# Reading a Minibinder Interface on a DUF3237 Protein

The target is a DUF3237 domain-containing protein from Chloroflexota. Its binding site consists mostly of loops, with a few strand residues, and mixes hydrophobic and charged side chains.

Target sequence: MPTIGLDCELILDGTGYFLKPGSYQMQQPRLRRATPRADGGLAYVDLGPGKRTWQLVILCFNELTRYDGTPTGLTGQQYRDTLRASYLASTGSTVLYSDPIGATAVTVHIDNYRETVLDLHTQQLALATGGPLALSYEVTIELLEG

Starting minibinder, 73 residues: SSEREREAENLLKELLDAIDKGKPYAKFIAQTIYYMYRNLGSFNVKGLTIYIDPDMSADEFLERVKKVYKENQ

Structure prediction before any mutation:
């Protein structure tokens, strides 16, 4: 099990990941309903806090280093393939998510998976489809508390 | 793109601070700038202009930043 603060910044589905600096975003709305009043105005009923959602940008770099400068030992392709496998395998279900801020083993759905290939030689990649991919990615995901 | 330029310049400020303080996480910040913002070609922070070449590695980028910073002490 990876350790937040040493091997990763967060844990999702048993794997530790690093985030793009400044990309952590959590939202928890206050649910309210507007109801008509006898005088023709509105009264707002507080229905309590809603589900938490997260938006995260996951770094999937080749030779990614920890904060202490040591390599993580995973390639960008390995990070991306693991993250995408978690997204696909969790169809109709949840996975565990932990971060250092307020989530400790919280069940979440993985939503809105989007990836960008970061390598400058994207054309050469398209031509070299016969071998295993070894690319770097940025992956944006949304998580919904389940 | 002006938002991306601001993001890159903020990360470069953090990188310069980490270099100045001798922090090992400078490498993590340099990798982030290299992989995510290298298409900008150059960065301007506090009177420094730092170029990033298409063929440059992330380690070479970090060393260039260190060199430019050191030369302007």
């Amino acid at each position: 099990m990876p350790t937040i603060g040493l091997d990763c910044e967060l844990i999702l589905d048993g794997t530790g990941y690093f985030l793009k600096p400044g990309s952590y975003q959590m939202q928890q709305p206050r649910l309210r309903r507007a109801t008509p009043r006898a005088d023709g105005g509105l009264a707002y009923v507080d229905l309590g806090p809603g589900k938490r959602t997260w938006q995260l940008v996951i770094l999937c770099f080749n030779e990614l280093t920890r904060y202490d400068g040591t390599p993580t030992g995973l390639t960008g392709q390995q990070y991306r393939d693991t993250l995408r496998a978690s997204y696909l395998a969790s169809t109709g279900s949840t996975v565990l998510y932990s971060d250092p801020i307020g989530a400790t083993a919280v069940t979440v759905h993985i939503d809105n998976y989007r990836e960008t290939v970061l390598d400058l030689h994207t054309q050469q990649l398209a031509l070299a489809t016969g071998g295993p991919l070894a690319l770097s990615y940025e992956v944006t995901i949304e998580l919904l508390e389940g | 793109s002006s938002e991306r330029e601001r993001e890159a310049e903020n990360l470069l400020k953090e990188l310069l601070d980490a270099i100045d303080k001798g922090k090992p996480y400078a490498k993590f910040i340099a990798q982030t700038i290299y992989y995510m913002y290298r298409n900008l070609g150059s960065f301007n922070v506090k009177g420094l202009t730092i170029y990033i070449d298409p063929d440059m590695s992330a380690d070479e980028f970090l060393e260039r930043v260190k060199k430019v910073y050191k030369e302007n002490q």

The binder engages mainly through its second helix, which lies against target F18, K20, P21 and the stretch from L59 to Y67. Each trial mutates the parent sequence, meaning the best design so far. All structures and changes in binding here come from computation, not measurement.

## Trial 1

Could M36A+R38K weaken the interaction with the target?

Result: Yes, it is predicted to weaken it greatly.

In the parent sequence, binder M36 rests against target K20, L59, F61 and E138, while binder R38 hydrogen-bonds to the target's L118 backbone and touches L120. The variant has no reliable bound structure, and we cannot yet apportion the blame.

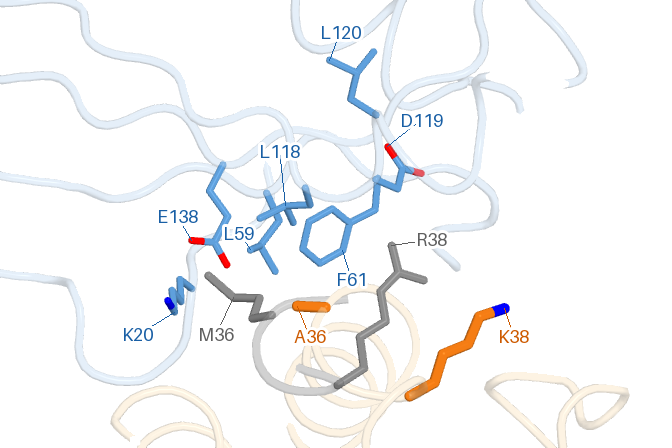
M36A+R38K, with old side chains gray, new ones orange, and target residues including F61, L118 and L120 blue. Only one of the repeated predictions is pictured each time, with dashes for its possible hydrogen bonds; the text follows the consensus of the predictions, so the two can differ.

## Trial 2

True or false: E14R+Y25W would outperform the parent sequence in binding the target.

Result: False, it is expected to underperform badly.

Binder E14, in the first helix, has no lasting target contact. Binder Y25 lies against target Y67, their backbones hydrogen-bonded. The variant cannot be placed dependably, leaving both the charge reversal and the larger ring as suspects.

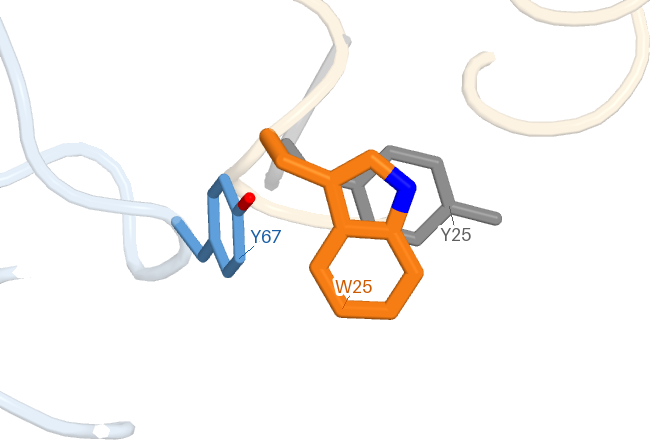
Y25W beside target Y67, overlaid on the parent's pose.

## Trial 3

Does F28L+M36W enhance binding to the target?

Result: No, predicted binding falls sharply.

Binder F28 sits among target F18, L59, L64 and Y67. Leucine may underfill this hydrophobic patch, or tryptophan may crowd position 36. No trustworthy complex emerges to distinguish the two.

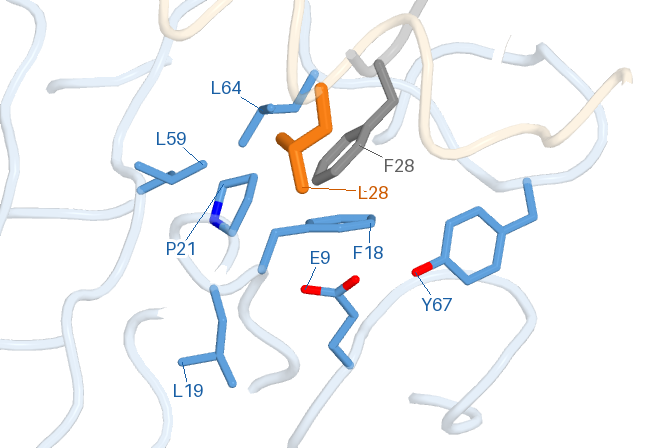
F28L among target F18, L59, L64 and Y67.

## Trial 4

Does M36A alone reduce binding to the target?

Result: Yes, it greatly reduces computed binding.

The bound arrangement becomes uncertain. Alanine is probably too short to replace methionine against target L59 and F61, and this mutation by itself could account for trial 1.

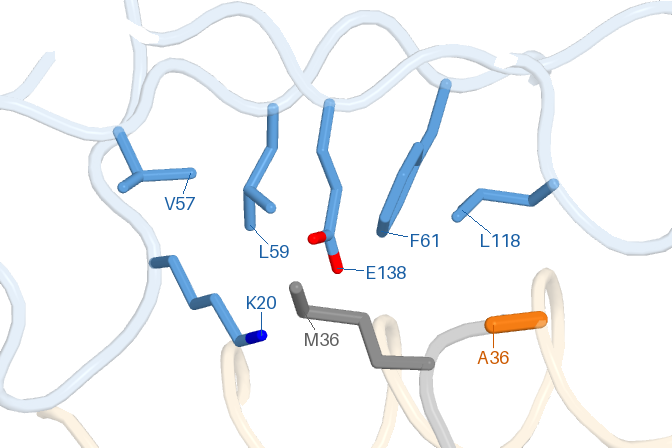
M36A facing target K20, L59, F61 and E138.

## Trial 5

If the binder carried P24W+M36D, would its binding get stronger?

Result: No, it is predicted to weaken severely instead.

Binder P24, in the loop before the second helix, touches target D68. Tryptophan might reshape that loop, while aspartate at 36 would bring charge against target L59 and F61. Without a credible complex, neither explanation can be singled out.

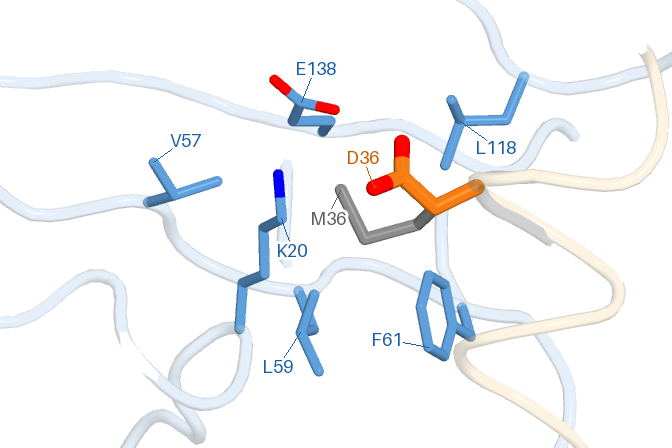
M36D overlaid on the parent's pose, near target L59, F61 and E138.

## Trial 6

Would the R38K variant outcompete the parent sequence for the target?

Result: No, the prediction is that it would lose.

Lysine keeps the positive charge but gives up the hydrogen bond to target L118 and the packing against L120. Arginine's reach and broad hydrogen-bonding tip seem to matter beyond charge. The starting design remains the parent sequence.

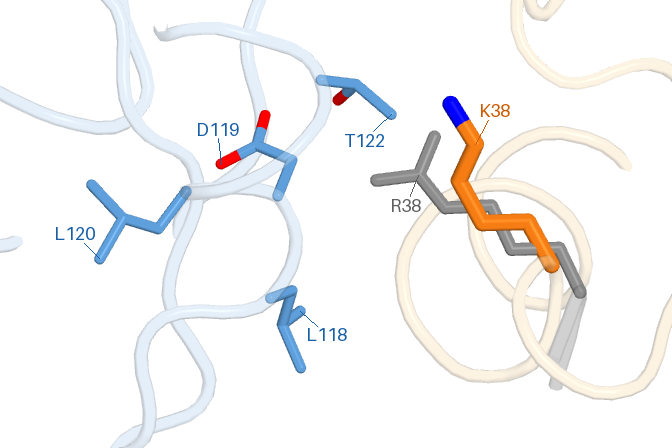
R38K beside target L118, D119 and L120.

## Trial 7

Could F28R+T32I weaken the interaction with the target?

Result: Unlikely; it is predicted to strengthen it, and both mutations carry forward.

Binder R28 keeps phenylalanine's contacts with target F18, L64 and Y67 and adds hydrogen bonding to T65. Arginine can do both because its polar tip sits on a hydrocarbon stem. It leaves target L59, which binder I32 now reaches while still touching target P21.

The binder's E7 salt bridge to target K20 disappears, as do its Y25 backbone bond to Y67 and its Q31 packing against T65. The gains apparently outweigh these losses, though neither mutation can claim sole credit.

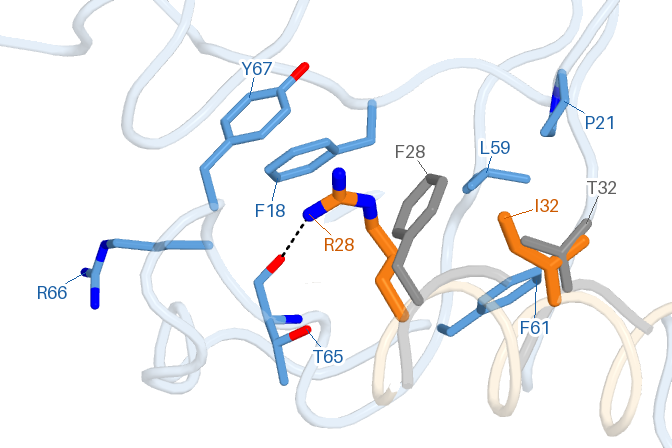
F28R+T32I with target F18, P21, L59, T65 and Y67.

## Trial 8

True or false: M36A+L48I would bind better than the new parent sequence.

Result: False, its modelled binding is far poorer.

Binder position 48, on a strand, has no stable target contact with either side chain. Binder A36 only grazes target F61, L118 and E138, and binder R38 loses its hydrogen bond. New contacts from binder I32 to target F61 and binder Y37 to target K20 seem unable to make up for the missing methionine.

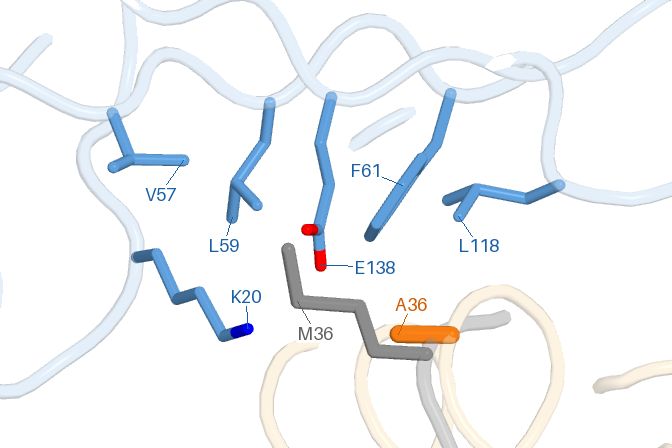
M36A near target F61, L118 and E138.

## Trial 9

Does Y25W+M36A enhance binding to the target?

Result: No, it reduces predicted binding by a wide margin.

Either ring at binder position 25 merely brushes target Y67, whereas A36 retains only a faint touch on target E138. Other contacts shift, including a new salt bridge from binder K27 to target E63, but losing methionine is the likelier cause.

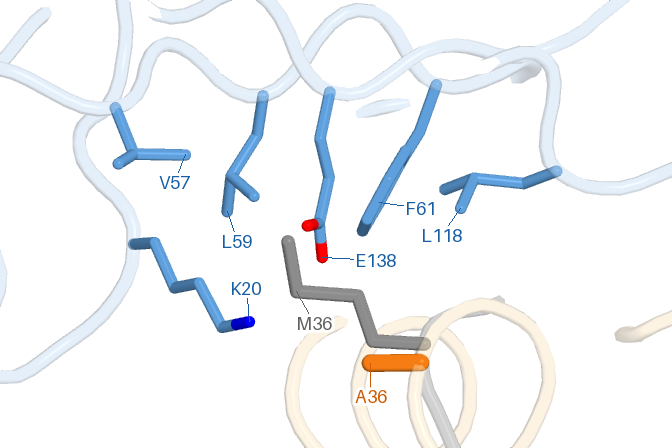
M36A opposite target K20, L59, F61 and E138.

## Trial 10

Does R28F+I32M reduce binding to the target?

Result: Yes, the computed loss is large.

No dependable complex is found. Notice that this variant is simply the starting design with methionine replacing T32. Since F28 is accommodated there, suspicion falls on M32, perhaps too long for the space beside target P21 and L59.

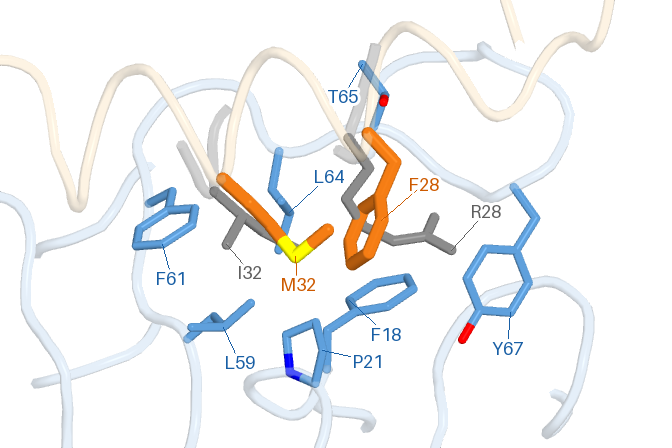
R28F+I32M among target F18, P21, L59 and Y67.

## Trial 11

If the binder carried R28E+M36Y, would its binding get stronger?

Result: No, it is expected to become much weaker.

The binder's placement is unresolved. Glutamate cannot donate arginine's hydrogen bond to the target's T65 backbone and may be repelled by target E9. Tyrosine may fit poorly where flexible methionine lies. Either could be responsible.

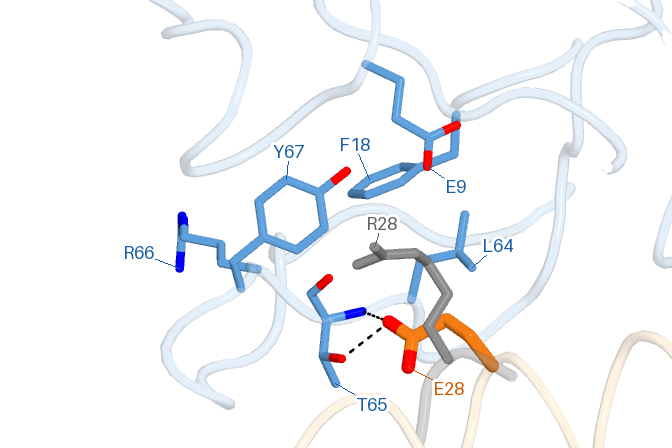
R28E near target E9, T65 and Y67.

## Trial 12

Would M36A alone outcompete the current parent sequence for the target?

Result: No, it is predicted to lose heavily.

Alanine scarcely reaches target F61 and E138, and the backbone of binder R28 loses its hydrogen bond to target T65. M36A is thus enough to explain trials 8 and 9, which tell us little about its partner mutations.

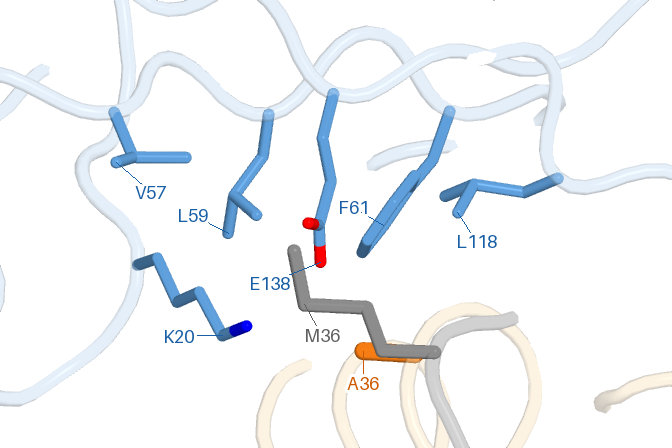
M36A with target L59, F61 and E138.

## Trial 13

Could Y37D weaken the interaction with the target?

Result: Yes, the prediction is a much weaker interaction.

Binder Y37 only skims target K20 in the parent sequence, so the contacts do not explain a loss this large. Aspartate might seem a natural partner for lysine, yet no convincing complex results. Perhaps it destabilizes the binder's second helix.

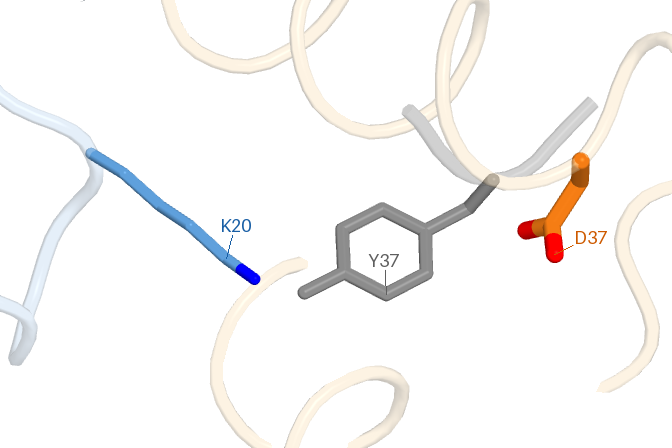
Y37D beside target K20, overlaid on the parent's pose.

## Trial 14

True or false: M36R would outperform the parent sequence in binding the target.

Result: False, its predicted binding falls far short.

Arginine is long and could in principle pair with target E138, but the variant finds no settled position. Its charge is probably unwelcome beside target K20 and the hydrophobic L59 and F61.

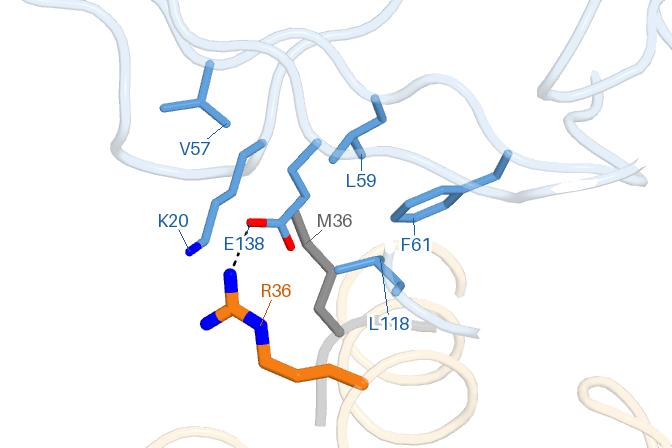
M36R among target K20, L59, F61 and E138.

## Trial 15

Does I32V+L62F enhance binding to the target?

Result: Yes, it enhances predicted binding and becomes the parent sequence.

Binder V32 stays against target P21 but no longer reaches L59, and binder R28 loses the hydrogen bond made by its backbone. Binder position 62, in the third helix, makes no persistent target contact before or after. These contacts do not explain the gain; an easier fit for valine or better packing within the binder might.

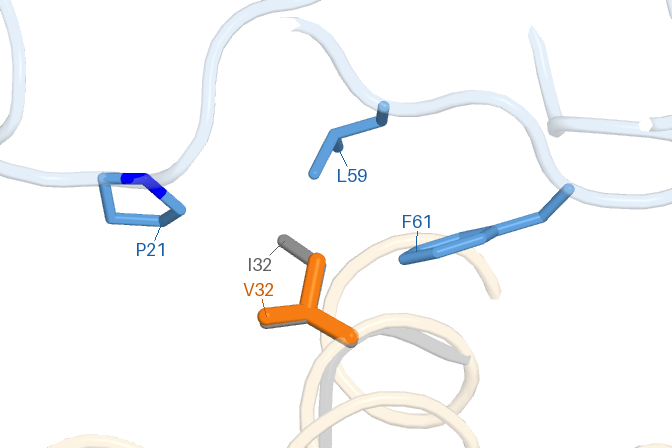
I32V near target P21, L59 and F61.

## Trial 16

Does Y25W reduce binding to the target?

Result: No, it increases modelled binding, and the mutation is kept.

Tryptophan lies against target Y67, as tyrosine does in the parent sequence, and binder R28 picks up packing against that same residue, a contact also seen in trial 7. The broader ring may consolidate this cluster. The losses in trials 2 and 9 therefore probably reflect the partner mutations or the different parent sequences.

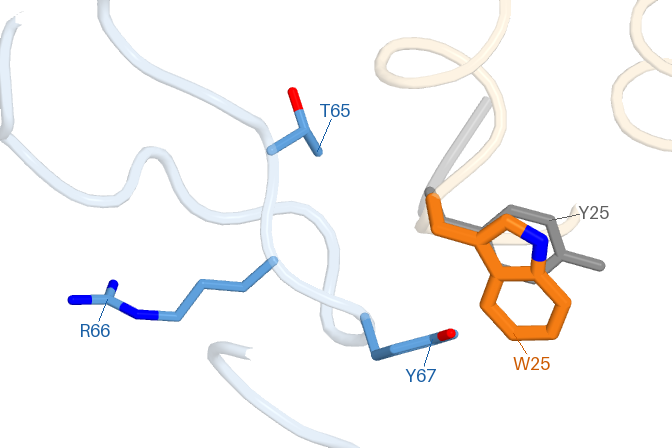
Y25W beside target T65, R66 and Y67.

## What this target wants

The best design carries Y25W+F28R+T32V+L62F relative to the start. It is predicted to bind far better, with a confidently modelled interface.

Final sequence: SSEREREAENLLKELLDAIDKGKPWAKRIAQVIYYMYRNLGSFNVKGLTIYIDPDMSADEFFERVKKVYKENQ

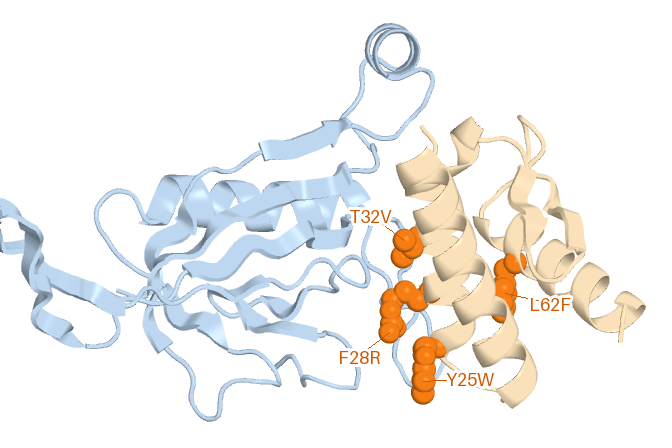
The final complex, with the target pale blue, the binder pale orange and side chains that differ from the start as orange spheres.

The predictions favor an interface carried by the binder's second helix, with a flexible, uncharged methionine at 36 against target K20, F61 and E138. They favor arginine at 38, reaching the target's L118 backbone. Arginine also suits position 28, where it lies against target F18, L64 and Y67, hydrogen-bonds to the T65 backbone and, in the final model, forms a salt bridge with E9.

Tryptophan is preferred at binder position 25, beside target Y67, and tyrosine at 37, hydrogen-bonded to target K20. A compact, branched residue seems to suit position 32, against target P21, although the gains involving positions 28, 32 and 62 all come from paired mutations. Binder Q31 hydrogen-bonds to target E63 and T65, and binder Y35 rests against target F61 and S136, but neither is tested.

The predictions argue against alanine or arginine at 36, aspartate at 37 and lysine at 38, and probably methionine at 32. Aromatic or acidic residues at 36 and leucine or glutamate at 28 also look best avoided, on the weaker evidence of paired mutations.